The target is poly [ADP-ribose] polymerase from Dictyostelium purpureum, possibly a single domain of it: MTPGNEKRRFHGTKIQCSLGINGNTNICTSSTCAVCRIIETSFILPVHSNKSHFLRFGPGIYFSSVSSKSNDYTNVLNGNKYMFLANVLVGKGEKYANNNQNITSPNPGYDSVLGETGFALNHDELIVYNIDQAKPSYLIIYS

The starting binder is a nanobody, numbered sequentially along its chain: QVQLVESGGGLVQPGRSLRLSCAASGYDFSYLSMAWYRQAPGKQRELVASIYIFGVAKYADSVKGRFTISRDNGKNTVYLQMNSLKPEDTAVYYCNVKYGNYWGQGTQVTVSS

The predicted pose of the binder on its target:
């Protein structure tokens, strides 16, 4: 891991409880409430599923440098959306211009994947494949 | 590379206490959720306790109320305080990065008269 390459990145995800509603600070125990699971356990890697789950750069943890991109992964519950600002140990990023759903780790010598799925090659997605590379820092509740 | 070194095991009589330590190095410990597992001879390795990055702890039913997991991020160390030890707690105890594949070498705990 390259020292000193820690970045702040957005992570949008799903809420299934009333956290942050009417001053509620209690995290729930539901396995389907990704916000609360991340607060409790930090980020974990996706588990394999036979559902139609498509990951553009394989089974990693996805972050964005822009909040509008991470907003695409949120849901609305009781009028609110939920997004994390996370610390991420990026290290040396391996750049990908095209989707590659077969990735399970960066190539040797790299620590993360920098992905581009849009118009320009600006690599606005960051993917890490180890749970020790990211932690939540702030939860942003917005509408 | 995360390296994990367990210590504090030994031979003790039933009803006594031990404190296990696991020193972690090679990574920023504040990013690591940690666990203790144990493996008795001829048995599968089993989860004993977990502690997440913000200090939430969870325990196997067999040790609830007797064992306490804790962490000191300033010392890069996770602890397992084992009180009221029973012969069935006899095992090699392993420290592990939760949801990862980093394991220590283990420390032997033997509870017998």
């Amino acid at each position: 891991m390259t020292p000193g390459n820690e970045k702040r990145r957005f992570h949008g995800t799903k809420i299934q409880c009333s956290l942050g509603i009417n001053g509620n600070t209690n995290i729930c125990t539901s396995s389907t409430c990704a916000v609360c699971r991340i607060i409790e356990t930090s980020f974990i890697l996706p588990v394999h599923s036979n559902k139609s789950h498509f990951l553009r750069f394989g089974p990693g943890i996805y972050f964005s440098s822009v909040s509008s991109k991470s907003n695409d992964y949120t849901n609305v519950l009781n009028g609110n959306k939920y997004m994390f600002l996370a610390n991420v140990l990026v290290g040396k990023g391996e750049k990908y211009a095209n989707n590659n759903q077969n990735i399970t780790s960066p190539n040797p010598g790299y620590d993360s994947v920098l992905g581009e799925t849009g118009f320009a090659l600006n690599h606005d997605e960051l993917i890490v494949y180890n749970i020790d590379q990211a932690k939540p820092s702030y939860l942003i509740i917005y509408s | 590379q995360v390296q994990l070194v367990e210590s504090g095991g030994g031979l003790v009589q039933p009803g006594r206490s031990l404190r296990l330590s696991c020193a972690a190095s090679g990574y920023d410990f504040s990013y690591l959720s940690m666990a203790w597992y144990r493996q008795a001879p001829g048995k599968q390795r089993e989860l004993v306790a977990s502690i997440y990055i913000f200090g939430v702890a969870k325990y196997a039913d067999s040790v609830k109320g007797r064992f306490t997991i804790s962490r000191d991020n300033g010392k890069n160390t996770v602890y397992l305080q084992m009180n009221s030890l029973k012969p069935e707690d006899t095992a090699v105890y392993y420290c592990n990065v939760k949801y990862g594949n980093y394991w220590g070498q283990g420390t032997q705990v033997t509870v017998s008269s």

Every structure and binding effect described here is a computer prediction, and none has been measured.

Q: The starting nanobody has no reliable pose, so its contacts are unknown. What happens with tyrosine in place of Phe54 in its CDR2?

A: The mutant ranks worse. Its placement is also uncertain, so no contact explains the effect of the added hydroxyl.

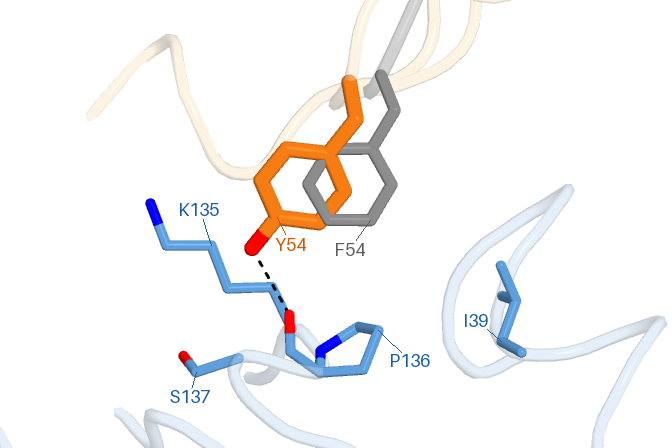
Tyrosine in place of Phe54 near target Ile39, Lys135 and Pro136, with the old side chain gray, the new one orange and target residues blue. Here and below, any dashes link polar atoms that lie close in one sampled model; the discussion ignores those that don't recur across predictions.

Q: What about arginine in place of Ile53, next door in CDR2?

A: Predicted affinity decreases. There is still no dependable pose to show why, and the starting design remains the parent for further substitutions.

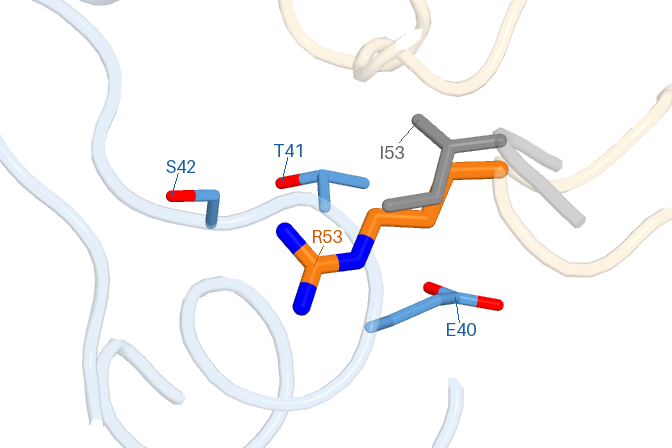
Arginine in place of Ile53, with the parent overlaid on the mutant's pose, near target Glu40, Thr41 and Ser42.

Q: CDR1 has no established contacts either. How does serine in place of Tyr27 fare?

A: It ranks better and becomes the parent. A pose emerges in which Ser27 rests against the target's loop residue Asp132 and hydrogen-bonds to it. A small polar side chain may let CDR1 approach where a bulky ring could not.

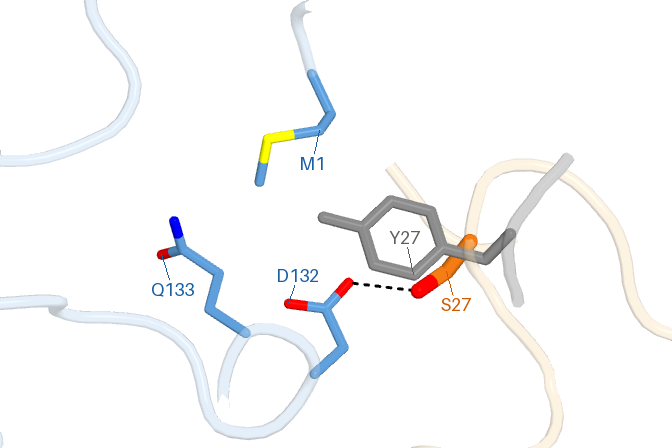
Serine in place of Tyr27, near target Met1, Asp132 and Gln133.

Q: In CDR3, Tyr99 lies against the target's Thr41 and Ile44. What does glutamine in its place do?

A: It brings a large predicted loss, and the pose becomes unreliable. In this parent, the ring's packing probably helps hold the nanobody in position.

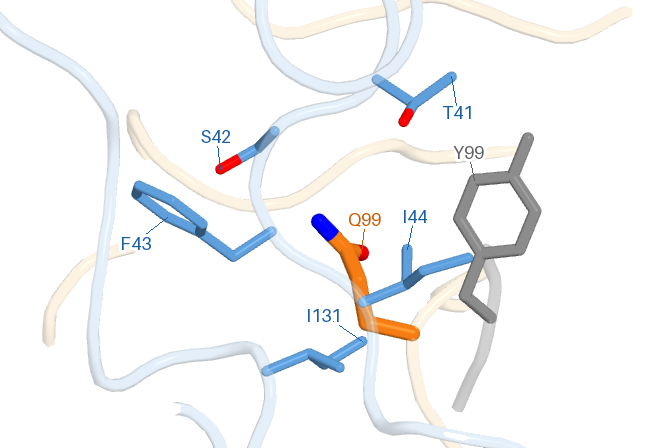
Glutamine in place of Tyr99, overlaid on the parent's pose, near target Thr41, Ile44 and Ile131.

Q: Suppose glutamine in place of Tyr99 comes with threonine in place of Ser33 (CDR1) and asparagine in place of Tyr52 (CDR2). Ser33 only grazes the target's Thr41, while Tyr52 leans on Glu40 and Thr41. What then?

A: The modelled interface improves, and all three substitutions are carried forward. Thr33 packs against Thr41 and hydrogen-bonds to its backbone, while Asn52 bonds to the backbone of Ile39 and Glu40, in the same target helix. Gln99 touches Thr41, Ile44 and Ile131 and bonds to the backbone of Phe43. The binder's Leu32 also reaches Ile131, and its Ile53 moves from Ser42 to Lys135 and Pro136.

Smaller polar residues may let the target's backbone come within reach. This mutant cannot divide the credit, but it shows that the effect of Gln99 depends on its surroundings.

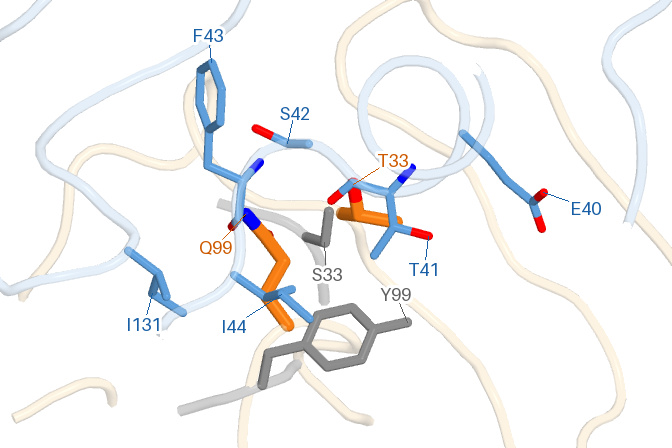
Glutamine in place of Tyr99 and threonine in place of Ser33, near target Glu40 to Ile44 and Ile131.

Q: Tyr31 in CDR1 hydrogen-bonds to the target's Glu6 and covers Leu89 and the stretch from Asp132 to Lys135. How does lysine do in its place?

A: The mutant is expected to be a much weaker binder and has no trustworthy pose. Lysine could pair with the nearby acids, but a flexible chain probably cannot replace the ring's broad surface.

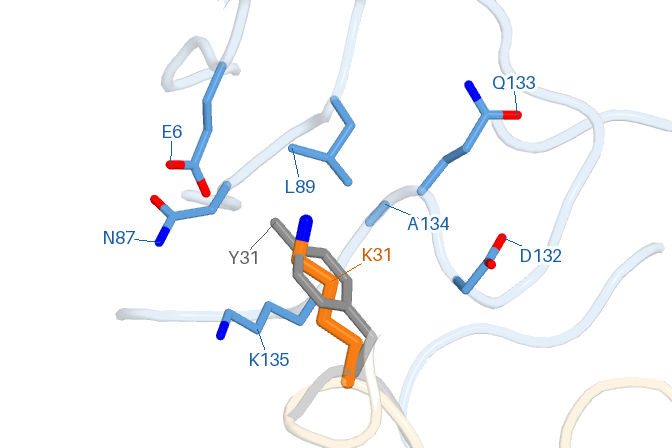
Lysine in place of Tyr31, overlaid on the parent's pose, near target Glu6, Leu89 and Asp132 to Lys135.

Q: And proline in place of Tyr31, over the same patch?

A: This too ranks far worse, with no settled pose. Proline offers much less surface and may also distort the loop.

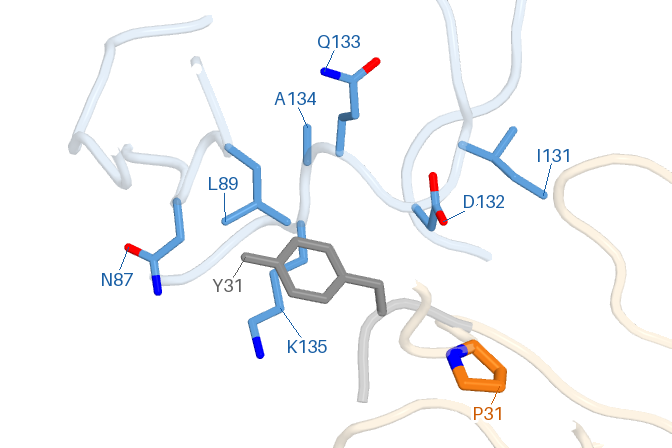
Proline in place of Tyr31, overlaid on the parent's pose, near target Leu89 and Ile131 to Lys135.

Q: Asn52 bonds to the target's backbone at Ile39 and Glu40. What follows from restoring tyrosine in its place?

A: Predicted affinity decreases sharply, and the pose is no longer dependable. Asn52 therefore matters alongside Thr33 and Gln99, probably because its short amide fits the helix backbone where a ring would crowd it.

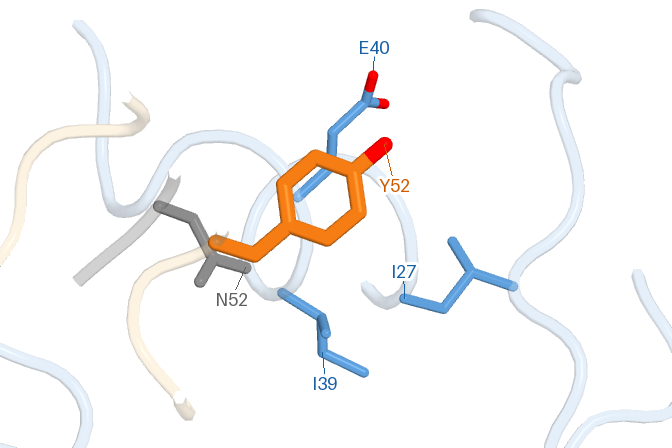
Tyrosine in place of Asn52, near target Ile27, Ile39 and Glu40.

Q: Ile53 sits against Lys135 and Pro136 on a target strand. What does serine in its place change?

A: The modelled interface deteriorates greatly. Ser53 keeps Lys135 but loses Pro136, suggesting that nonpolar bulk is needed here. CDR1 shifts too: Asp28 meets the target's Leu89 and Asp132, and Ser27 loses its hydrogen bond.

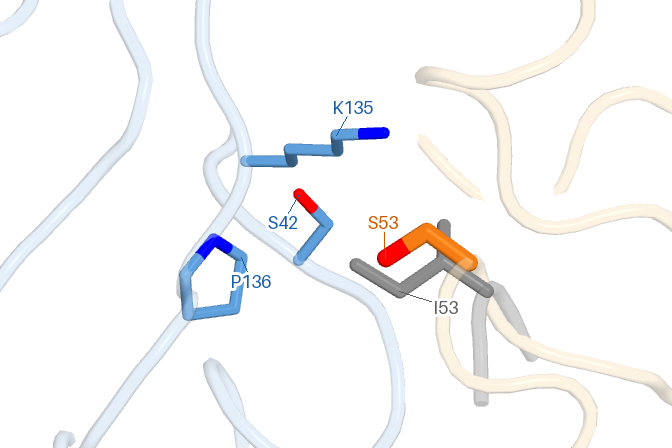
Serine in place of Ile53, near target Ser42, Lys135 and Pro136.

Q: How does methionine in place of Ile53 fare at that site?

A: It ranks far worse and cannot be placed reliably. Being hydrophobic is apparently not enough, and isoleucine's compact, branched shape may matter.

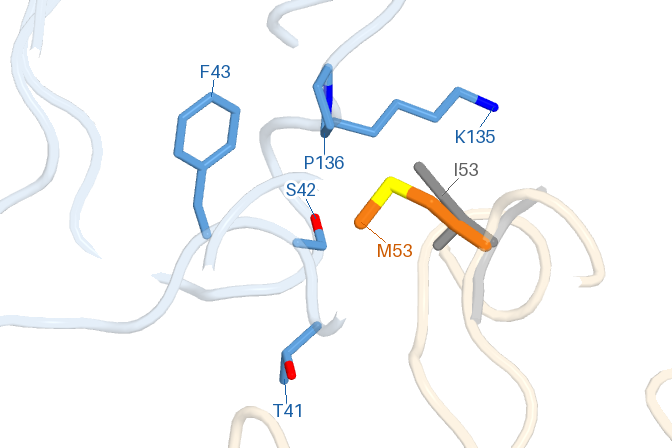
Methionine in place of Ile53, overlaid on the parent's pose, near target Thr41, Ser42, Lys135 and Pro136.

Q: Phe54 touches the target's Ile39 and Pro136, and Tyr102 in CDR3 touches Ile131. What results from phenylalanine in place of Ile53, leucine in place of Phe54 and arginine in place of Tyr102?

A: Together they give a predicted loss. Phe53 keeps Lys135 and Pro136 and adds Thr41 and Ser42, but neither Leu54 nor Arg102 holds a lasting contact, and Asn52 loses its bond to Ile39. The lost packing may outweigh the new, though no one substitution can be blamed.

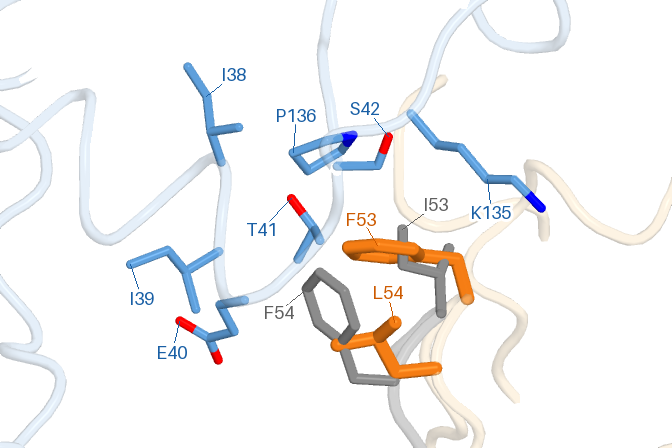
Phenylalanine in place of Ile53 and leucine in place of Phe54, near target Ile38 to Ser42, Lys135 and Pro136.

Q: In CDR1, Ser30 hydrogen-bonds to the target's Lys135 and Leu32 touches Ile131. What about aspartate in place of Ser30, valine in place of Leu32 and alanine in place of Phe54?

A: The mutant ranks far worse, and its pose is uncertain. Trimming two hydrophobic side chains may cost more than an acid near Lys135 can return, but the effects cannot be separated.

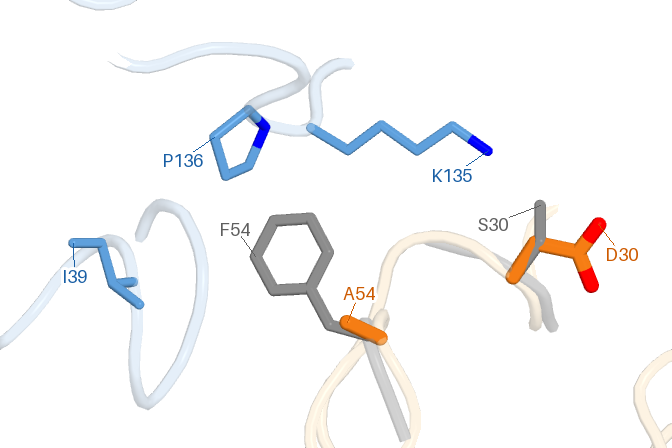
Alanine in place of Phe54 and aspartate in place of Ser30, overlaid on the parent's pose, near target Ile39, Lys135 and Pro136.

Q: Tyr31 reaches the target's Glu6 through its hydroxyl. What happens with phenylalanine in its place?

A: Predicted affinity is about unchanged, and the parent keeps tyrosine. Phe31 loses the hydrogen bond but still covers Leu89 and Asp132 to Lys135. Taken with lysine and proline, this points to the aromatic ring as the important part.

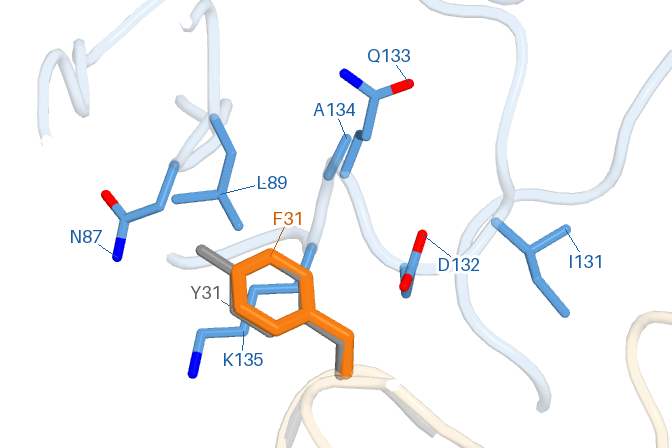
Phenylalanine in place of Tyr31, near target Leu89 and Ile131 to Lys135.

Q: Thr33 rests on the target's Thr41 and bonds to its backbone. How does asparagine do in its place?

A: The predicted loss is large. Asn33 keeps both interactions, but Leu32 leaves the target's Ile131, and Gln99 loses its Thr41 contact and its bond to Phe43. The different shape seems to unsettle the neighbors.

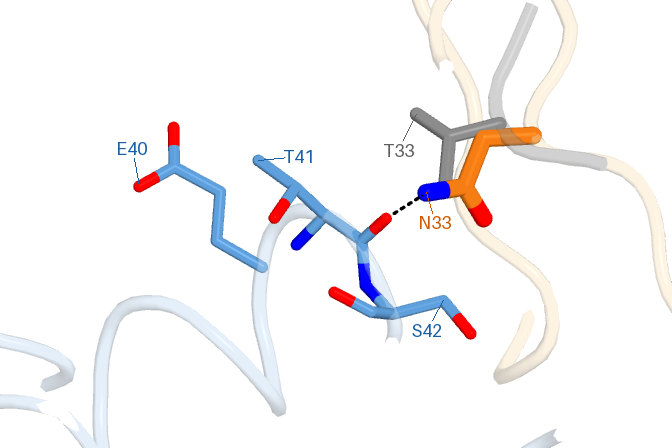
Asparagine in place of Thr33, near target Glu40, Thr41 and Ser42.

Q: Leu32, Ile53 and Phe54 together cover the target's Ile39, Ile131, Lys135 and Pro136. What comes of arginine in place of Leu32, leucine in place of Ile53 and methionine in place of Phe54?

A: A much weaker binder is expected, with no reliable pose. A charge beside Ile131 or the reshaped CDR2 could be responsible, or both.

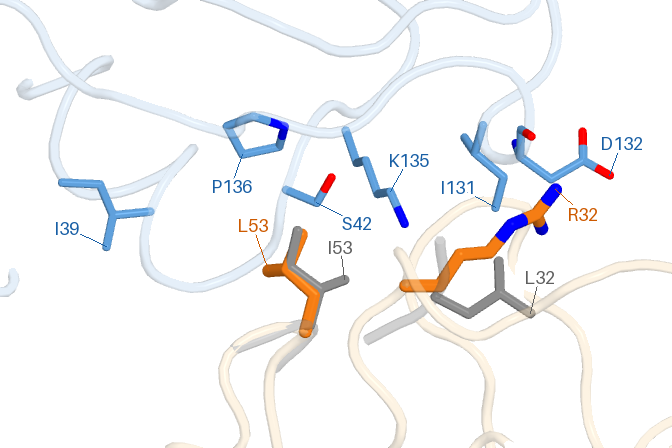
Leucine in place of Ile53 and arginine in place of Leu32, overlaid on the parent's pose, near target Ile131, Lys135 and Pro136.

Q: Gly100 in CDR3 just brushes the target's Ile131. What does leucine in its place do?

A: It ranks worse. Leu100 does pack against Ile131, but Asn52 loses its bond to Glu40, and Gln99 trades its Phe43 backbone bond for one to Thr41. The added bulk may nudge the binder out of register.

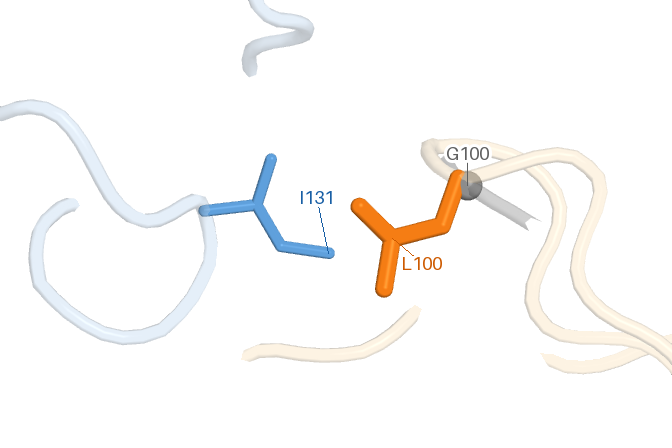
Leucine in place of Gly100, near target Ile131.

Q: Asp28 in CDR1 makes no persistent contact with the target. What about asparagine in its place?

A: Predicted affinity increases, and the substitution is kept. Asn28 packs against the target's Leu89 and Asp132, bonding to Asp132 through both side chain and backbone. Ser27 gives up its own bond there, while Gln99 gains one to the backbone of Thr41. The neutral amide probably removes repulsion between two acids while supplying a hydrogen-bond donor.

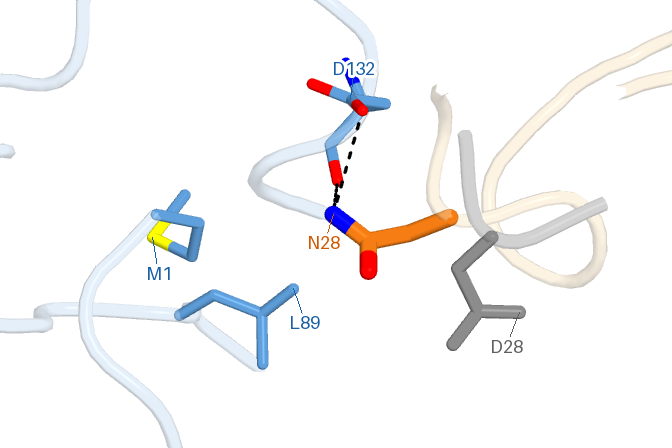
Asparagine in place of Asp28, near target Met1, Leu89 and Asp132.

This mutant is the best design overall, with Ser27, Asn28, Thr33, Asn52 and Gln99 as its substitutions. It ranks far better than the start, although its predicted interface is only moderately certain.

Its sequence is: QVQLVESGGGLVQPGRSLRLSCAASGSNFSYLTMAWYRQAPGKQRELVASINIFGVAKYADSVKGRFTISRDNGKNTVYLQMNSLKPEDTAVYYCNVKQGNYWGQGTQVTVSS

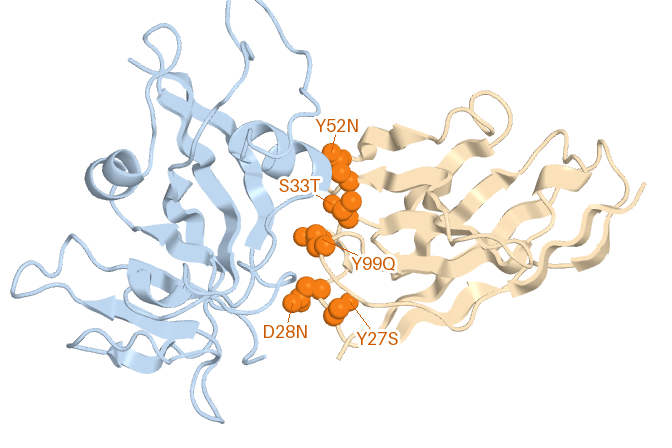
The final complex, with the target pale blue, the binder pale orange and the substituted side chains as orange spheres.

For this target, the predictions favor an aromatic ring at binder position 31 over Leu89 and Asp132 to Lys135, with the hydroxyl optional. Beside the target's Asp132, they favor a small residue at 27 and a neutral amide at 28. Along the target's Ile39 to Phe43, they favor Thr33, Asn52 and Gln99 as a set that bonds to the backbone, and the binder's Lys58 adds a salt bridge to Glu40. Against Lys135 and Pro136, isoleucine is the best residue tried at 53. The binder's Phe54 on Pro136, and Leu32 and Tyr102 on Ile131, also look worth keeping, though that evidence comes mostly from combined substitutions.

The predictions argue against removing the ring at 31, an acid at 28, reshaping 33 or 53, and adding bulk at 52 or 100. A new contact is of little use if it disturbs the surrounding hydrogen bonds.